Client: The target is a glutamine amidotransferase domain-containing protein from Bacteroidota.

Target sequence: MQKRILIINNGTHFIDDLMKSLSQYQVEIKDFQTVELGDIEGFDSVILSGGGTLGEVADNAALYQNEIKIVRESKVPIFGICEGFQVIGKAFDSVFQVFEFYRQGVKSVRVLLDDPIFRGIKNLELRVFEYHHIAIEHLGEELKSLAVSEDGIEVMKHKDRLIYASQFHPEELQDGNDGHIILNNFLSMI

Starting minibinder: NIEDEIRRKAADGSLSLAEFLEALKDSDEFMKGMLKAFRYLGVENFDPDDPDGNEKLLRWAEDNPDRKWNLPALGAEAIKIMRRDRRERQQ

Modelled complex:
Amino acid sequence: MQKRILIINNGTHFIDDLMKSLSQYQVEIKDFQTVELGDIEGFDSVILSGGGTLGEVADNAALYQNEIKIVRESKVPIFGICEGFQVIGKAFDSVFQVFEFYRQGVKSVRVLLDDPIFRGIKNLELRVFEYHHIAIEHLGEELKSLAVSEDGIEVMKHKDRLIYASQFHPEELQDGNDGHIILNNFLSMI
Amino acid sequence: NIEDEIRRKAADGSLSLAEFLEALKDSDEFMKGMLKAFRYLGVENFDPDDPDGNEKLLRWAEDNPDRKWNLPALGAEAIKIMRRDRRERQQ
Repeated sequence: MQKRILIINNGTHFIDDLMKSLSQYQVEIKDFQTVELGDIEGFDSVILSGGGTLGEVADNAALYQNEIKIVRESKVPIFGICEGFQVIGKAFDSVFQVFEFYRQGVKSVRVLLDDPIFRGIKNLELRVFEYHHIAIEHLGEELKSLAVSEDGIEVMKHKDRLIYASQFHPEELQDGNDGHIILNNFLSMI
Repeated sequence: NIEDEIRRKAADGSLSLAEFLEALKDSDEFMKGMLKAFRYLGVENFDPDDPDGNEKLLRWAEDNPDRKWNLPALGAEAIKIMRRDRRERQQ
């Protein structure tokens, strides 16, 4: 039986890449401004996409209130990507920092603490695709960091729930992006 | 200096987290940086201003030996915090 995944679309430029990454799954997409907690019923997992074109959760949590409620209250596995990473951080009271310039391109991420999400990663290091200017400076108490870069926290999880997130874009399909490993490992857990 | 010592001990390759901390425990700056790093990264909610914080961190590391740490990456996080603290004291 094919697993069912709901994408909450925060307005990502990478929606097509994300869909390709999920081609083995039954996928539905809902807009972040209209999605409700009840819409999660019947899905095996929720993925929170990148976004931020209407505003970013760090500066405007009200735009993401439905998503924040879903993150706090839903019982299904959740993976957050970029803006979705920040939504999860906000839902659990993390503190943000804003960079003067965008961090863009392929960069090195170092695993701090091994976790099943890193199965298949060699030398505790990933090359990932980044596109952001806001990062989490300090995690809320329910979250912990699993990997970092010079720009901050890159992979995190909830201590008690099956919630993972990456600041980088694991769905981006160019060669040399190890981020696929992270997303595929999460999907193997649902 | 202490940063070079942190990097060298982290790069040793043979140390556990507990051994890494024990080797550097006499540096109050390093130990406070580690308490802050663990709190900021959500690893463990240590209070950096706890007068018993260093002892609690050392004990925690001994009690949690099965975790696989990337000590070079962890050491770099501590150094980043130590540098930030130095800048704030100078302001």

Consultant: Every structure and outcome here is a computed prediction, with no lab measurement behind it.

Client: How would you characterise the binder mutation Ala73Val?

Consultant: Predicted binding improves. In helix 5, Ala73 rests against target Arg110; valine keeps that contact and also reaches target Leu112. Its compact, branched side chain probably fills a small hydrophobic gap. This candidate becomes the current lead.

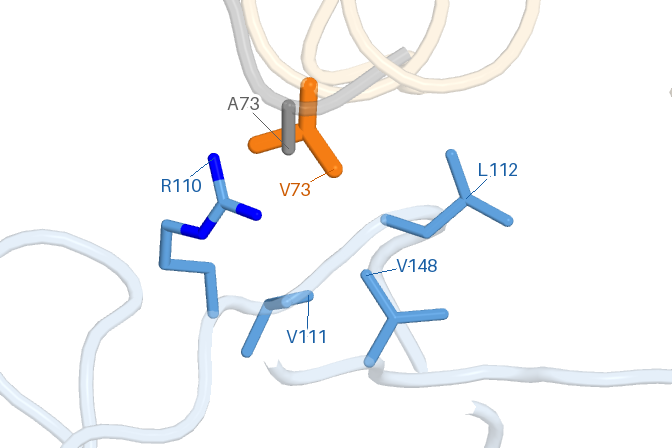
Ala73Val near target Arg110 and Leu112, with the old side chain gray, the new one orange and target residues blue. In every panel, a dashed line is a polar contact in that particular model; the text goes by what most predictions agree on, which may be fewer bonds.

Client: Does Trp69Ile + Ala76Asp hurt or help?

Consultant: It is predicted to help greatly. In the binder's loop, isoleucine keeps tryptophan's contact with target Leu113 but gives up Leu112. In helix 5, Ala76 has no stable partner, whereas aspartate forms a salt bridge with target Arg110. Binder Lys80 also gains a hydrogen bond to the backbone of target Glu150, though binder Gly42 and Lys68 lose theirs to the target. Both mutations join the current lead.

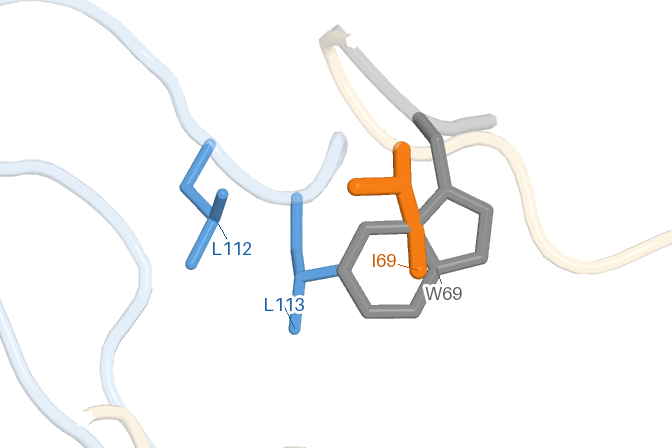
Trp69Ile beside target Leu112 and Leu113.

Client: Should Asp76Asn be avoided?

Consultant: Yes, predicted binding drops. Asparagine is similar in size but uncharged, and the salt bridge to target Arg110 disappears. That suggests the negative charge itself matters, so Asp76 stays.

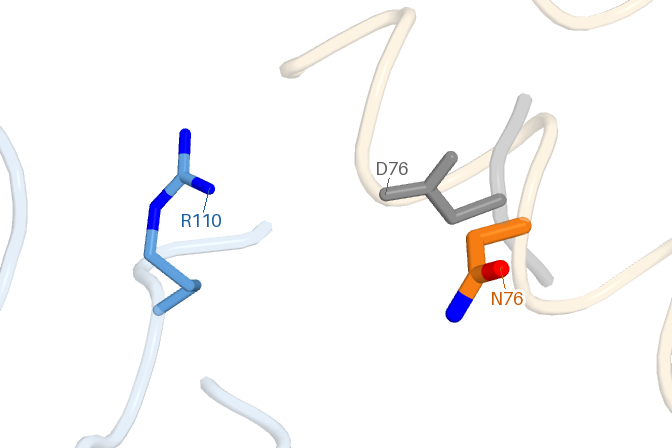
Asp76Asn beside target Arg110.

Client: What do you expect from Leu41Lys + Asn70Asp?

Consultant: Likely much weaker binding than the current lead. Leu41, in helix 3, lies against target Leu112 and Ser145, while loop residue Asn70 hydrogen-bonds to the target backbone at Val111 and Leu112. Burying charges there is probably costly, but this candidate cannot be placed reliably, so its contacts are unknown.

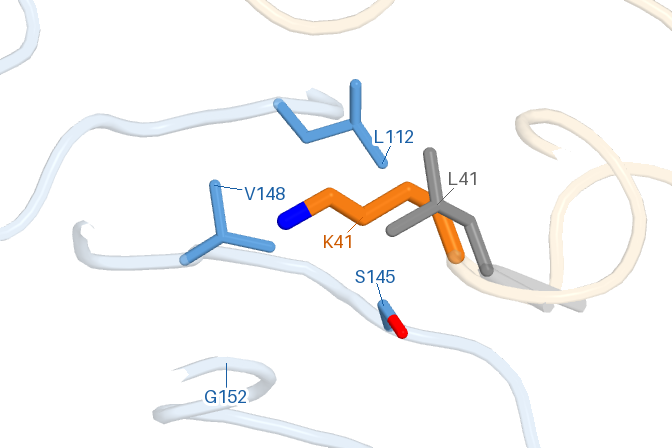
Leu41Lys laid onto the current lead's pose, near target Leu112 and Ser145.

Client: How does Lys68Leu + Lys80Arg fare?

Consultant: Modelled binding is severely impaired. Lys68 only grazes the target, and leucine gains a backbone hydrogen bond with target Asp114. Arginine keeps Lys80's charge but loses its bond to target Glu150. That loss may contribute, though the two mutations' effects cannot be separated.

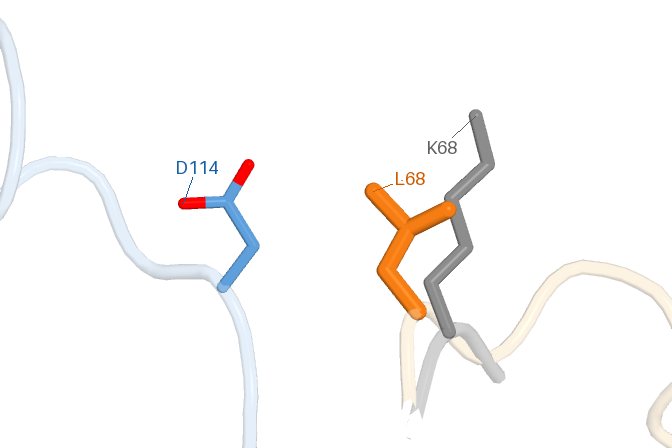
Lys68Leu beside target Asp114.

Client: Does Val43Asp + Lys80Gln help or hurt?

Consultant: It hurts badly in the prediction. Loop residue Val43 brushes target Leu112, whereas neither new side chain finds a lasting partner. The binder shifts, losing its hydrogen bonds to target Glu150 and Glu141. A carboxylate may be unwelcome so near the target's leucine.

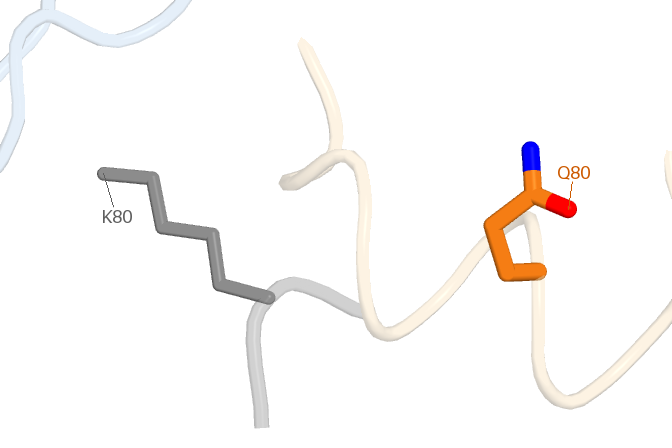
Lys80Gln, with the old binder laid onto the new pose and no target residue close enough to draw.

Client: Is Lys68His + Pro72Glu something to avoid?

Consultant: Not necessarily; it is predicted to be neutral. Before and after, binder position 68 only skims target Leu112 to Asp114, and position 72 skims target Arg110. The new glutamate forms no salt bridge, so merely putting an acid near that arginine seems insufficient. The current lead stands.

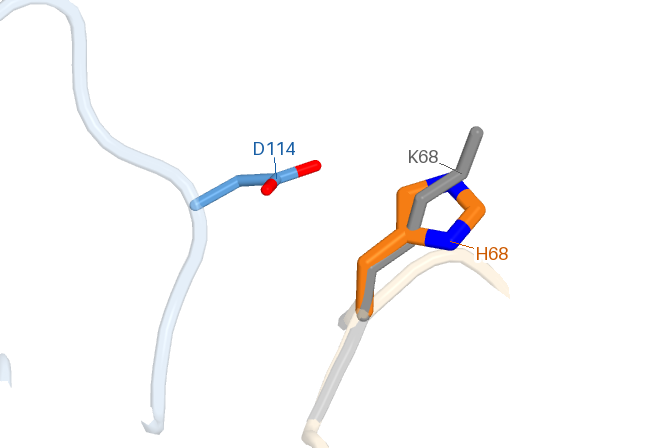
Lys68His beside target Asp114.

Client: How should Leu41Ser + Pro72Trp compare with the current lead?

Consultant: Binding is expected to be far weaker. Serine keeps the backbone hydrogen bond with target Ser145 but loses leucine's packing against it and Leu112. Tryptophan, despite its bulk, hardly meets target Arg110. The missing hydrophobic contact is a plausible cause.

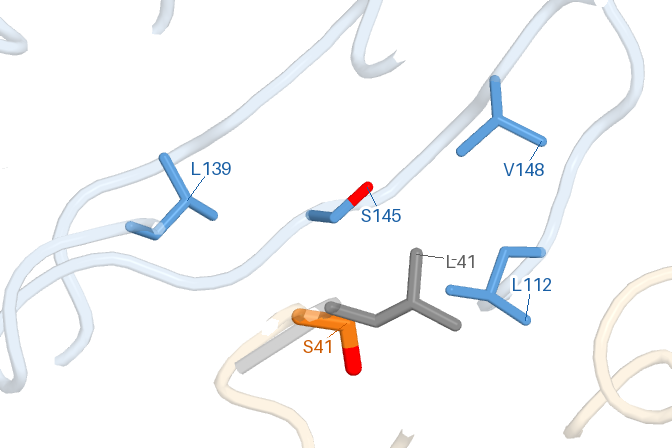
Leu41Ser near target Leu112 and Ser145.

Client: What is the outcome of Leu41Gln + Val73Gln?

Consultant: Predicted binding is greatly impaired. Both glutamines keep the old packing, with Gln41 also reaching target Ile153 and Gln73 target Val148. However, binder Asp76 loses its salt bridge. Polar amides probably suit this hydrophobic surface poorly, however much of it they touch.

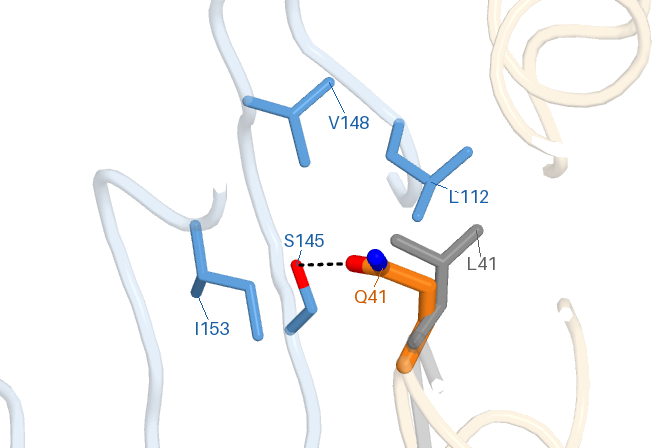
Leu41Gln among target Leu112, Ser145, Val148 and Ile153.

Client: Would Asn45Arg + Val73Leu hurt or help?

Consultant: It is predicted to hurt a great deal. Loop residue Asn45 hydrogen-bonds to target Glu141, while arginine turns to target His138. Leucine additionally reaches target Val148, but the binder moves and its Leu41 loses the backbone bond with target Ser145. The larger side chains may not fit the original arrangement.

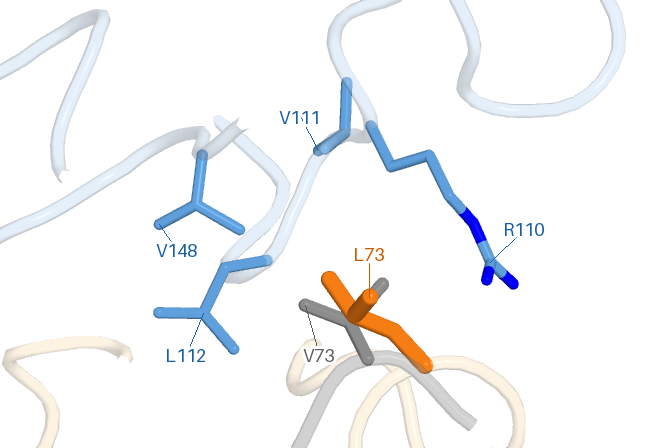
Val73Leu near target Arg110, Leu112 and Val148.

Client: Should I avoid Asn45Pro + Gly75Ala?

Consultant: Yes, computed binding falls. Proline has no hydrogen-bond donor and loses the link to target Glu141, which may explain the drop. Binder position 75, in helix 5, makes no lasting contact as either glycine or alanine.

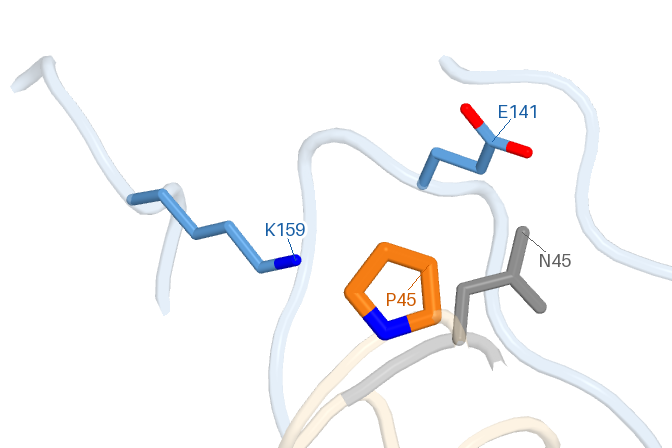
Asn45Pro near target Glu141 and Lys159.

Client: What is the forecast for Leu41Tyr + Asn45Asp?

Consultant: Likely weaker binding than the current lead. Tyrosine keeps leucine's packing and extends to target Val148 and Ile153. Aspartate, however, replaces the hydrogen bond to target Glu141 with a nearby like charge, and repulsion could outweigh any gain from the ring.

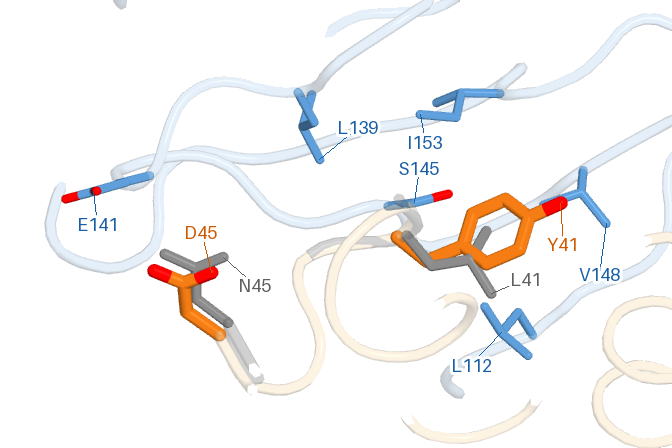
Leu41Tyr + Asn45Asp near target Leu112, Glu141, Ser145 and Ile153.

Client: How would you describe the effect of Ile69Met + Asn70Tyr?

Consultant: Predicted binding is severely impaired. In the current lead, Ile69 sits against target Leu113 and Asn70 bonds to the adjacent target backbone. Tyrosine may be too large to replace that small amide, but no dependable bound structure emerges to show it.

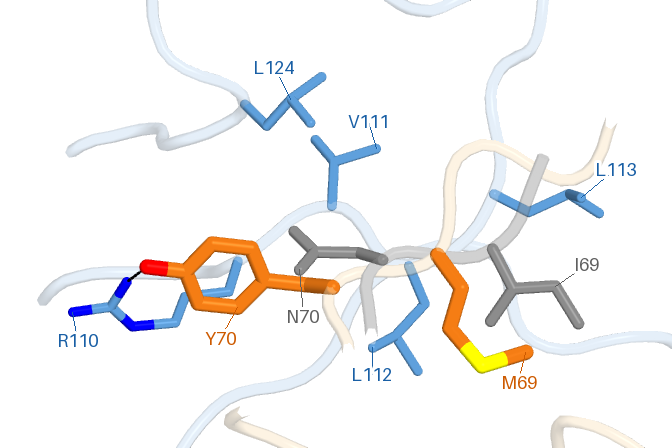
Ile69Met + Asn70Tyr near target Val111, Leu112 and Leu113.

Client: Is Lys68Gln + Ile69Glu a help or a hindrance?

Consultant: A hindrance, by the prediction. Glutamine stays as peripheral as lysine, while glutamate lies against target Leu112 as well as Leu113. Setting a charge against these leucines probably sheds water without providing a compensating partner.

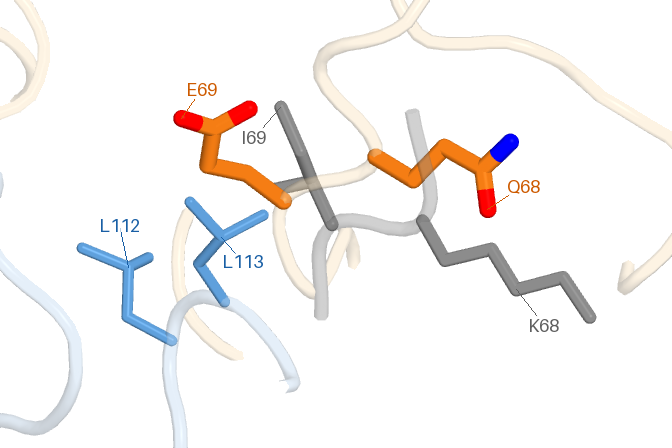
Lys68Gln + Ile69Glu beside target Leu112 and Leu113.

Client: Should Asn70Met + Leu74Val be avoided?

Consultant: Yes, predicted binding drops sharply. Methionine keeps the backbone bond with target Leu112 and reaches Leu124, but loses asparagine's hydrogen bond to target Val111. Binder position 74 only grazes Leu112 either way, and binder Leu41 loses its packing and backbone pairing with target Ser145. Extra hydrophobic contact seems a poor substitute for the amide.

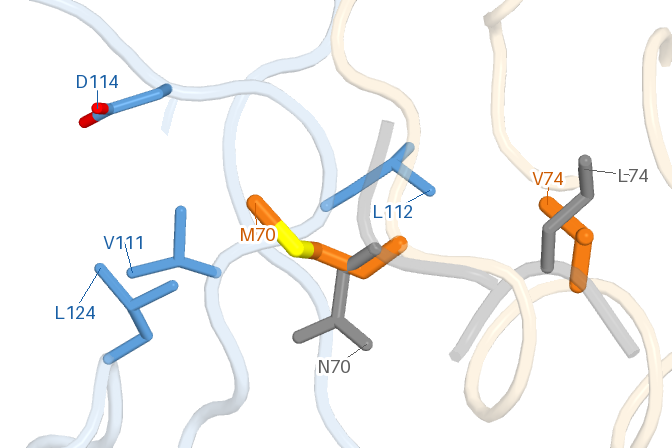
Asn70Met + Leu74Val near target Val111, Leu112 and Leu124.

Client: What do you expect from Val43Leu + Arg67Ile?

Consultant: Likely stronger binding, so this candidate becomes the current lead. Loop residue Arg67 scarcely meets target Leu113, whereas isoleucine settles against it, plausibly a better hydrophobic match. Leu43, like valine, makes only glancing contact. Binder Gly42 and Lys68 regain backbone hydrogen bonds with target Lys159 and Asp114, respectively. Binder Lys80 loses its bond to target Glu150, so that bond appears dispensable.

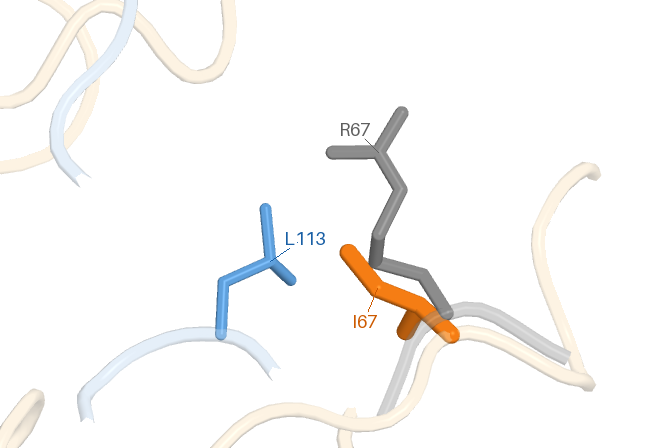
Arg67Ile beside target Leu113.

Client: How does Tyr40Leu + Leu41Ile fare?

Consultant: Modelled binding is greatly impaired. Tyr40, in helix 3, rests on target Ile153, which leucine hardly reaches. Isoleucine retains Leu41's contacts, so losing the aromatic ring is the likelier cause, though the altered branching could also matter.

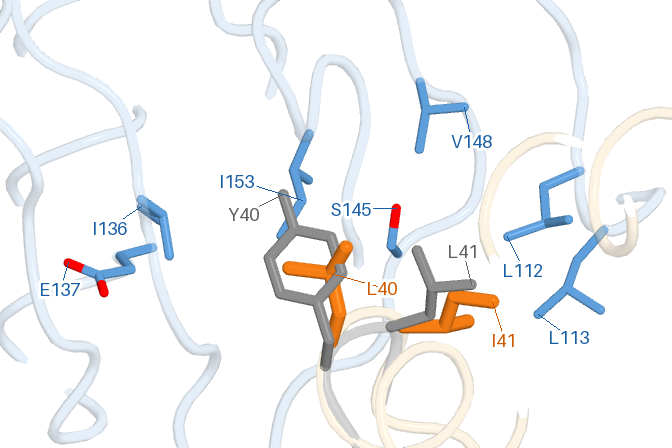
Tyr40Leu + Leu41Ile near target Leu112, Ser145 and Ile153.

Client: Which candidate is best overall?

Consultant: The one carrying Val43Leu + Arg67Ile + Trp69Ile + Ala73Val + Ala76Asp. It is predicted to bind far better than the start, with a confidently modelled interface.

Its sequence: NIEDEIRRKAADGSLSLAEFLEALKDSDEFMKGMLKAFRYLGLENFDPDDPDGNEKLLRWAEDNPDIKINLPVLGDEAIKIMRRDRRERQQ

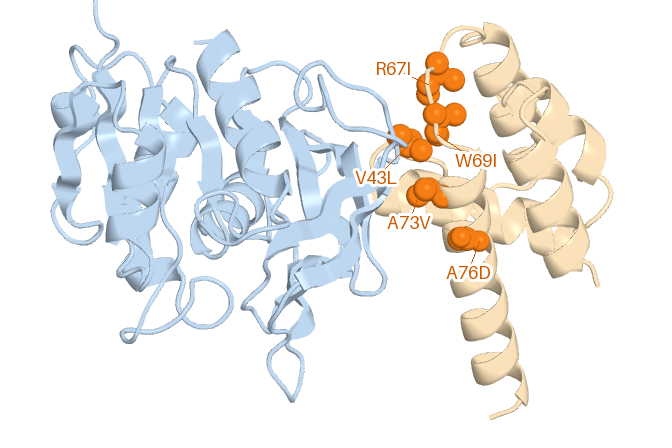
The final complex, with the target pale blue, the binder pale orange and side chains that differ from the start as orange spheres.

Client: What does this target want from a binder?

Consultant: The predictions favor hydrophobic cover for target Leu112 and Leu113: leucine at binder position 41, a compact valine at 73, and isoleucines at 67 and 69. Nearby, they favor binder Tyr40 against target Ile153, Asp76 paired with target Arg110, and asparagines at 45 and 70 to hydrogen-bond with target Glu141 and the Val111 backbone. Backbone pairing with target Leu112 and Ser145 completes the core.

They disfavor polar or charged replacements at binder positions 41, 69 and 73, an acid facing target Glu141, and replacing Asn70 or neutralising Asp76. Both candidates that replace binder Lys80 also fare badly, for reasons the contacts leave unclear. Only Val73 and Asp76 are supported by single mutations; the other preferences are inferred from pairs.